The target, a bacterial WGR domain-containing protein, offers a site of β-strands and loops where polar and charged side chains mingle with a few hydrophobic ones. A binder has to cover the greasy spots while compensating polar groups for the water they lose. The binder here is a nanobody, numbered sequentially along its chain, as is the target.

Target: MSQTIVKSTALFFKDGTSDKEYNAMIEEVAGGYLVNFAYGRRGNATSTGTKTTSPVTLDAAEKIYAKLVQEKTSKGYVPDGAGT

Starting nanobody: QVQLVESGGGSVQAGGSLRLSCAASGNTRSLAAMGWFRQGPGKEREGVASILLFFGAAYYTDSVKGRFTISQDNAKNTIYLQMNSLKPEDTAMYFCAGWAKEFVRILAPNDAAYWGRGTQVTVSS

A model of the two together, with the target as the first chain:
Amino acid sequence: MSQTIVKSTALFFKDGTSDKEYNAMIEEVAGGYLVNFAYGRRGNATSTGTKTTSPVTLDAAEKIYAKLVQEKTSKGYVPDGAGT
Amino acid sequence: QVQLVESGGGSVQAGGSLRLSCAASGNTRSLAAMGWFRQGPGKEREGVASILLFFGAAYYTDSVKGRFTISQDNAKNTIYLQMNSLKPEDTAMYFCAGWAKEFVRILAPNDAAYWGRGTQVTVSS
């Protein structure tokens, strides 16, 4: 039961009737690193996916992760902790 | 600050079942994962099961695979541990743990930011 999450973030979007959450993470696995994501309305079932069909180097994973986070923040998602 | 409160412990005979609950309160949005650890008499605390709260992925130690199921109710900020086919070696104090978003190892007790007080599970032969 070894699982290592190198980085993760939760990003939130609220616009009128929209109330969405997006999560991204870098996960260490055998052979390298994966960049996974999940999204959905808060309190509901989520959809998941990966940007890495096979493990990549940590440097590559960090670049992919940063691009995902930047794309969501440029669309108005804000980090967890806003309003708390 | 997150508070974790376990419940559901007790005594059962071998082969029986129990369901543990851990309710989280406070700044629960800061949690990335929750899970269960246990410590038996004279033993080190060991991981049992964990779940990534938003991703829904569940992980188990080998000795409980197929017998224990971790689950969550996001609306109640609560996780559960369904323990079936219990054995005397499952006897332990069971602790709920919580990990914040920035952690290195999800199952490592030293990386957990929050702990419950524990609930005793006793399995008699």
């Amino acid at each position: 039961m070894s699982q290592t999450i190198v980085k993760s973030t939760a990003l939130f979007f609220k616009d009128g009737t929209s109330d969405k959450e997006y999560n991204a993470m870098i996960e260490e696995v055998a052979g390298g690193y994966l960049v996974n994501f999940a999204y959905g309305r808060r309190g509901n079932a989520t959809s998941t996916g990966t940007k890495t069909t096979s493990p990549v180097t940590l440097d590559a994973a960090e670049k992919i992760y940063a691009k995902l986070v930047q794309e969501k923040t440029s669309k108005g998602y804000v980090p967890d902790g806003a309003g708390t | 600050q997150v508070q974790l409160v376990e419940s559901g412990g007790g005594s059962v005979q071998a082969g029986g079942s129990l369901r543990l609950s851990c309710a989280a309160s406070g700044n629960t949005r800061s949690l990335a994962a929750m899970g269960w650890f246990r410590q038996g008499p004279g033993k080190e605390r060991e991981g049992v099961a964990s779940i990534l709260l938003f991703f829904g992925a569940a992980y188990y130690t080998d000795s409980v695979k197929g017998r224990f199921t971790i689950s969550q109710d996001n609306a109640k900020n609560t996780i559960y541990l369904q323990m079936n086919s219990l054995k005397p070696e499952d006897t332990a104090m069971y602790f709920c743990a919580g990990w914040a978003k920035e952690f290195v190892r999800i199952l490592a007790p030293n990386d957990a930011a929050y702990w419950g007080r524990g609930t005793q599970v006793t399995v008699s032969s």

Every structure below is a model, and every gain, loss or tie is calculated rather than measured. At the outset, the binder's CDR2 lies across the target strands carrying N23 and A38, CDR3 runs near the target's N-terminal strand, and CDR1 reaches target F12. This design is the first lead, and each mutant is built on the current lead.

## Mutant 1

F54K+F55W+Y59F underperforms in silico. In the lead's CDR2, F54 covers target E21, N23, A38, Y39 and T46, F55 spans N23–M25 and N36–A38, and Y59 touches M1 and Q3. The mutant cannot be placed reliably, so its contacts are unknown and no single mutation can be blamed.

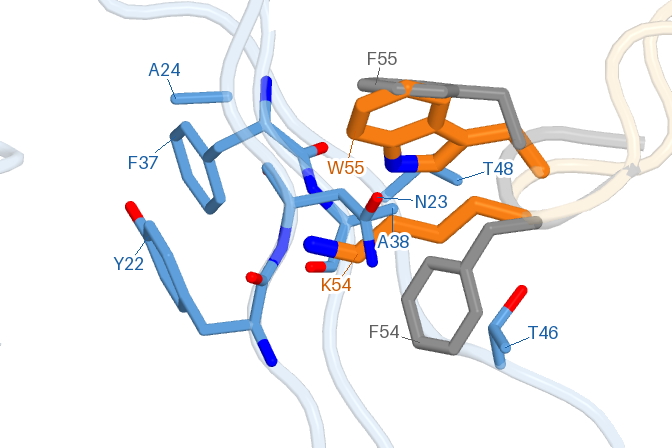
F54K and F55W overlaid on the earlier pose near target N23, A38 and T46, with old side chains gray, new ones orange and target residues blue. The close-ups each come from a single predicted structure, whose polar contacts are dashed; the text follows the consensus of the predictions, so the two can differ.

## Mutant 2

K101R+I106L is predicted to bind better. In CDR3, R101 gives up the lysine's salt bridge to target D80 but hydrogen-bonds to N23 and pairs backbones with S8. L106 still packs against target Q3, adding a backbone hydrogen bond to it and contact with I5. Closer pairing with the N-terminal strand may explain the gain. Both mutations carry forward.

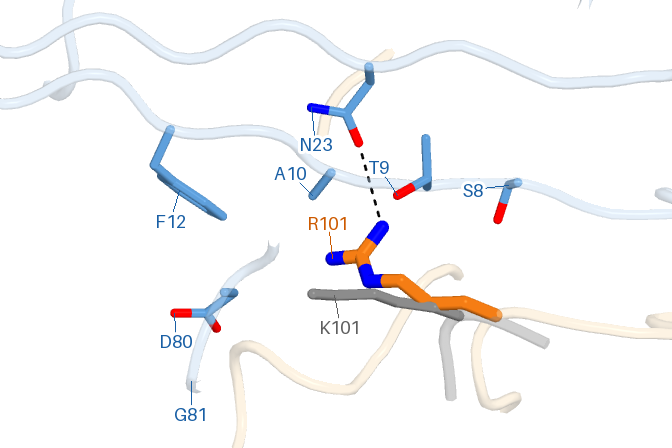
K101R beside target S8, N23 and D80.

## Mutant 3

L52V+F54A+W99I is expected to hurt binding. It shortens L52, which rests on target I5 and M25, and removes the F54 ring, while W99 has no stable target contact to lose. Reduced hydrophobic coverage is a plausible cause, but the model's placement is too uncertain to confirm it.

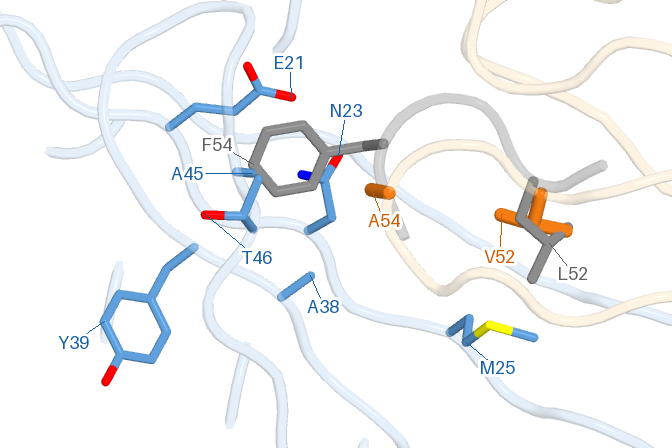
L52V and F54A near target N23, M25 and A38.

## Mutant 4

R105T+L106V is predicted to bind more weakly. T105 only grazes target T4, where arginine packed. V106 moves to target S2 and T4 and loses the backbone bond to Q3, and binder V104 loses its own to I5. The loop appears to be peeling off the strand.

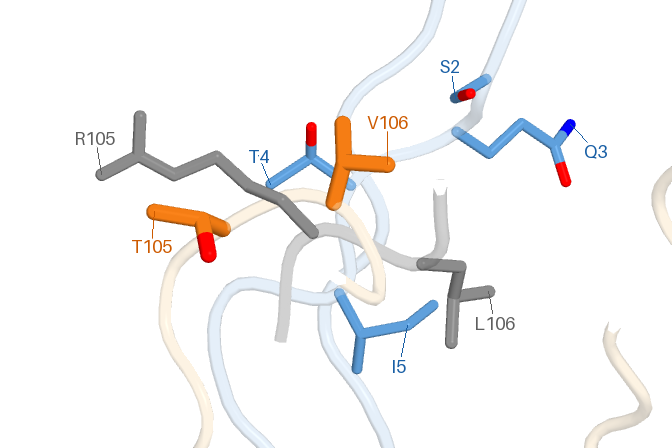
R105T and L106V along target S2 to I5.

## Mutant 5

F54Q+R105L underperforms badly in silico. It replaces the CDR2 ring over target A38 and Y39 with a polar amide, and the CDR3 arginine on target T4 with a shorter, uncharged side chain. No dependable pose emerges to separate their effects.

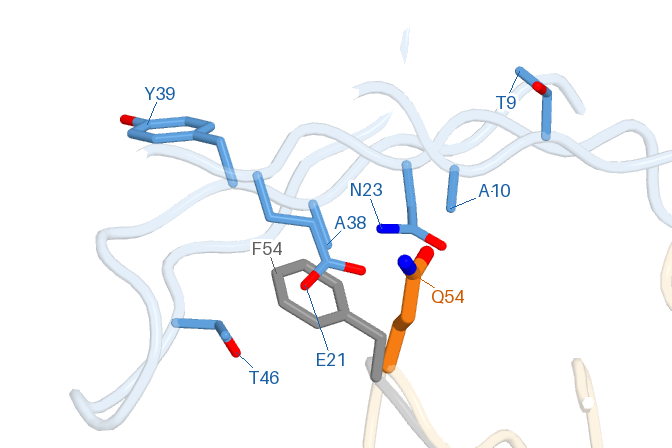
F54Q overlaid on the earlier pose near target E21, N23 and A38.

## Mutant 6

L106H is predicted to bind worse. Histidine keeps the backbone bond to target Q3 and adds a hydrogen bond to T4, but loses leucine's packing on Q3 and I5. The pose shifts, and target I5 pairs with binder R105 instead of V104. The new polar contact apparently does not repay the lost packing.

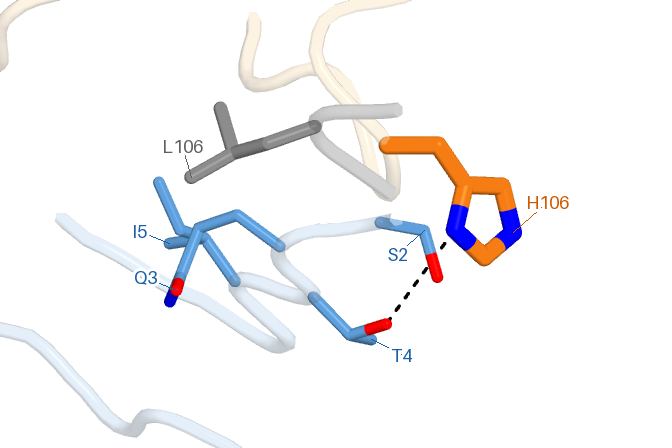
L106H beside target Q3, T4 and I5.

## Mutant 7

With F54A+L107S, the design underperforms in silico. L107 in CDR3 has no steady hold on the target, so the evident loss is the F54 ring. That reading is tentative, since the mutant has no trustworthy pose.

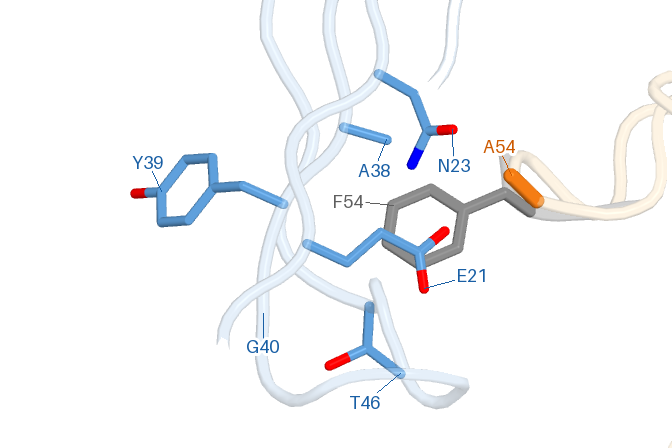
F54A facing target E21, N23, A38 and Y39.

## Mutant 8

V104F outperforms the current lead in silico and takes its place. Like valine, this CDR3 phenylalanine pairs backbones with target I5 and packs against it. The partner is unchanged, so the contacts alone do not explain the gain, though the larger ring may bury more of the isoleucine.

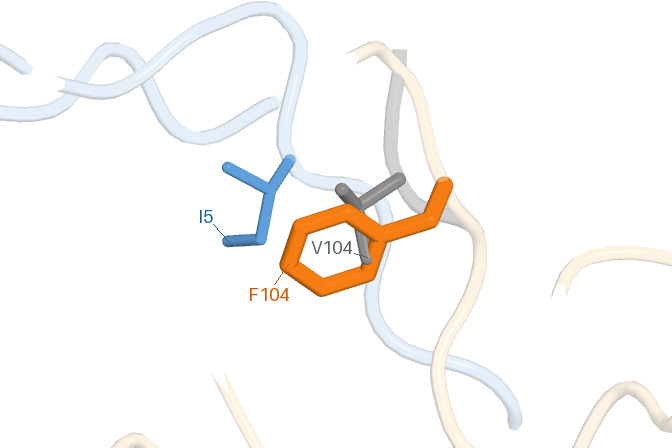
V104F against target I5.

## Mutant 9

A32L is expected to hurt. This CDR1 alanine only brushes target S8, whereas leucine packs against it. Meanwhile binder R101 loses contact with target A10, suggesting that the extra bulk disturbs CDR3.

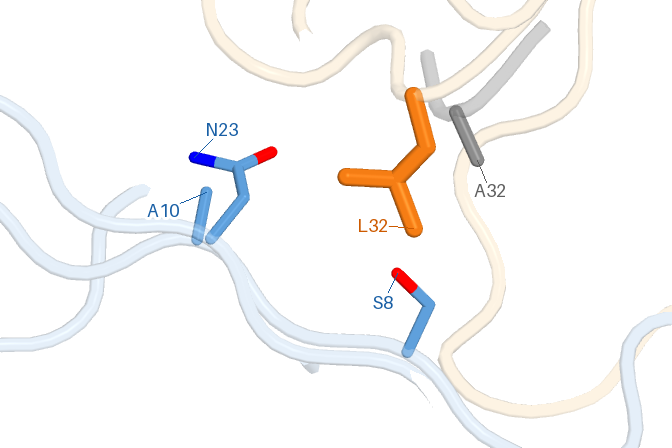
A32L near target S8, A10 and N23.

## Mutant 10

F54A alone is predicted to bind far more weakly. The lead's F54 packs on target E21, N23, A38, Y39 and T46, and its backbone bonds to T46. With alanine, the complex is no longer modelled with confidence. In this lead, the ring seems to be an anchor.

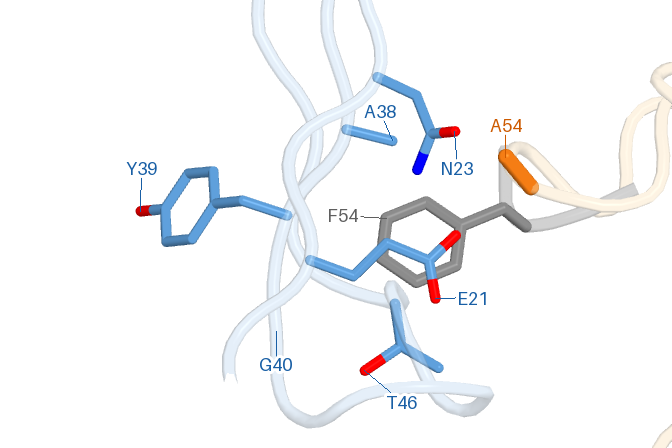
F54A opposite target N23, A38, Y39 and T46.

## Mutant 11

R29S+F55Y is predicted to bind much worse. In CDR1, S29 escapes the like charge of target R42 and hydrogen-bonds to D80, but abandons F12. Y55 forms hydrogen bonds to the target backbone at N23 and N36, while binder F54 slides off T46 toward G43–A45 and L52 leaves I5. Accommodating the hydroxyl may displace CDR2, although lost CDR1 packing could also matter.

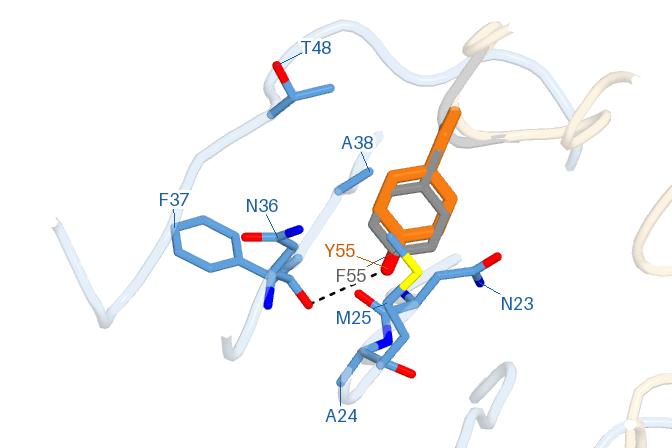
F55Y among target N23, M25, N36 and A38.

## Mutant 12

A57K+E102G is predicted to bind more tightly. In CDR2, K57 forms a salt bridge with target E27 where alanine had no steady contact, and binder Y59 now hydrogen-bonds to E27 too. In CDR3, G102 bonds through its backbone to target S8, whereas glutamate merely skimmed I5 and V6. Binder R101 also gains a salt bridge to target E21. Charge matching and a closer backbone approach may both contribute, and the pair joins the lead.

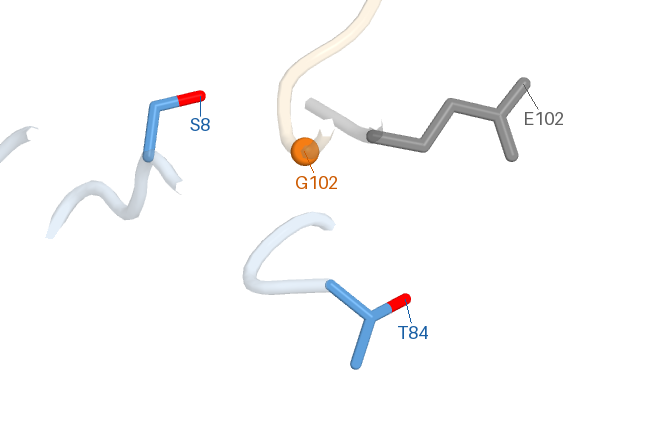
E102G next to target S8.

## Mutant 13

Y59H+F103V underperforms in silico. H59 still touches target Q3 but loses the hydrogen bond to E27. V103 keeps target V6 but lets go of T4, and binder R101 leaves T9. Both replacements are shorter, so limited reach is a reasonable explanation.

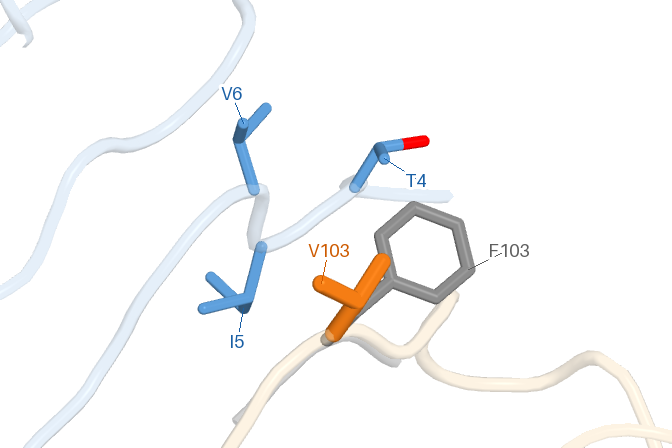
F103V beside target T4, I5 and V6.

## Mutant 14

F54Y+G102V is expected to hurt binding severely. Y54 keeps target E21, N23 and the backbone bond to T46, but no longer covers A38–G40. V102 loses glycine's bonds to target S8, perhaps because its branched side chain holds the backbone away. The salt bridge from binder R101 to target E21 also breaks.

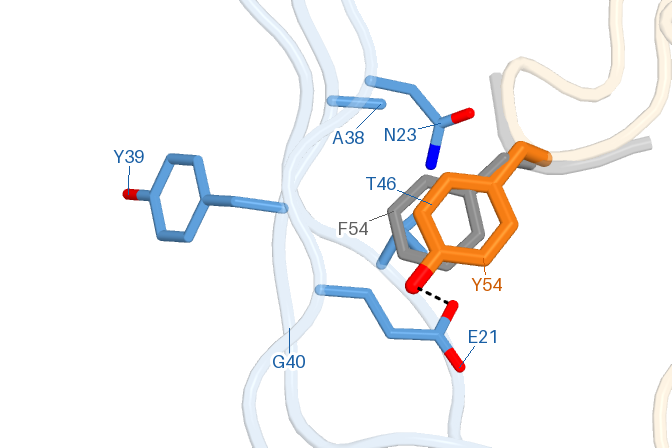
F54Y near target E21, N23, A38 and T46.

## Mutant 15

F54Q+F55Y is predicted to bind far worse. Q54 retains only target N23, and Y55 retreats from the broad phenylalanine footprint to N36 and T48. Binder R29 loses target F12, and R101 its salt bridge to E21. Making both CDR2 residues more polar seems to loosen the other loops as well.

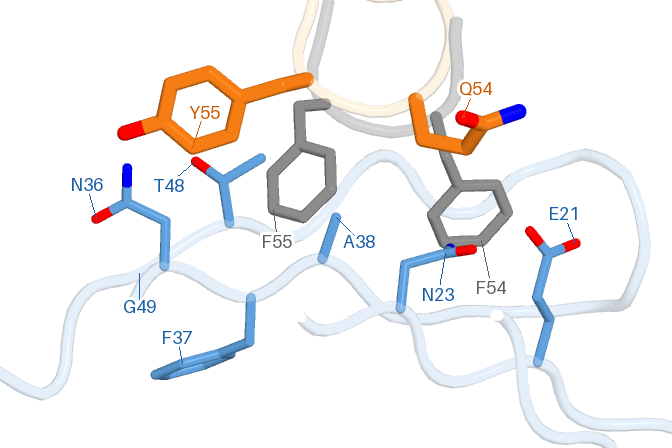
F54Q and F55Y near target N23, N36 and T48.

## Mutant 16

F54A+F103R+L107S outperforms the current lead in silico, and all three mutations are kept. A54 retains only packing on target N23 and the backbone bond to T46. R103 keeps target V6 but not T4, and S107, like leucine, hardly meets M1 and S2. Binder R101 no longer sits near the like charge of target R42, but otherwise the contacts offer little explanation. F54A+L107S fared worse in mutant 7, so F103R or the intervening V104F, A57K and E102G may make the ring dispensable.

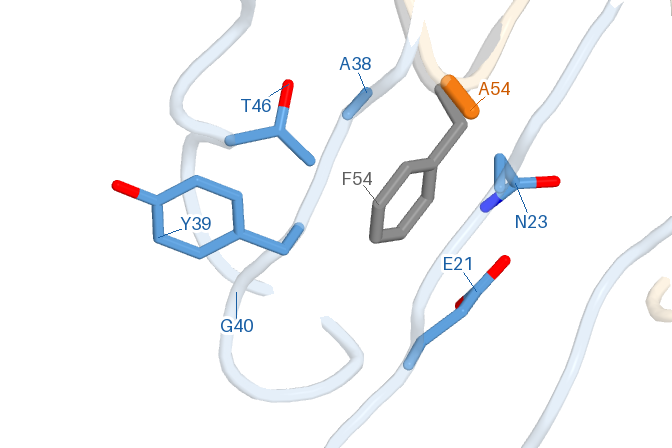
F54A near target N23, A38 and T46.

## What the predictions favor

Mutant 16 is the best design overall, with a confidently modelled interface, and is predicted to bind far better than the start. It carries F54A, A57K, K101R, E102G, F103R, V104F, I106L and L107S.

Final nanobody: QVQLVESGGGSVQAGGSLRLSCAASGNTRSLAAMGWFRQGPGKEREGVASILLAFGKAYYTDSVKGRFTISQDNAKNTIYLQMNSLKPEDTAMYFCAGWARGRFRLSAPNDAAYWGRGTQVTVSS

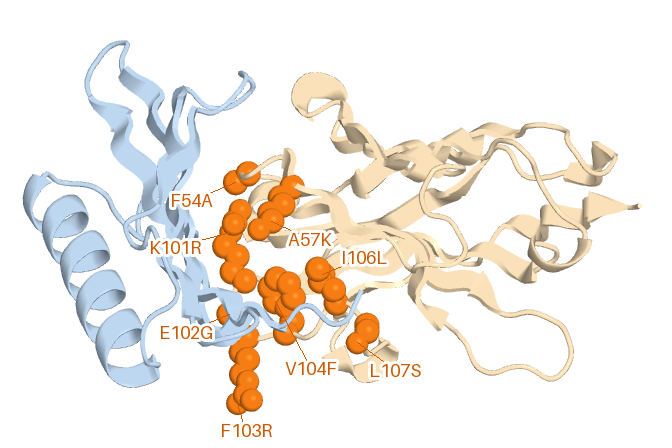
The final complex, with the target pale blue, the binder pale orange and side chains that differ from the start as orange spheres.

The predictions favor a CDR3 whose backbone pairs with target Q3, I5 and S8. That arrangement goes with glycine at binder position 102, phenylalanine at 104, leucine at 106 and long side chains at 103 and 105. The target's acidic residues suit basic partners, with binder R101 at E21 and K57 at E27, supported by the Y59 hydroxyl. Hydrophobic coverage comes from binder L52 on target I5 and M25 and from F55 across N23–M25 and N36–A38, while R29 rests on F12.

On the binder, the models argue against leucine at 32 and histidine at 106 and, less directly, against tyrosine at 55 and valine at 102 or 106. Position 54 depends on context: its phenylalanine is best kept in the earlier leads, and alanine is favored only in the final combination.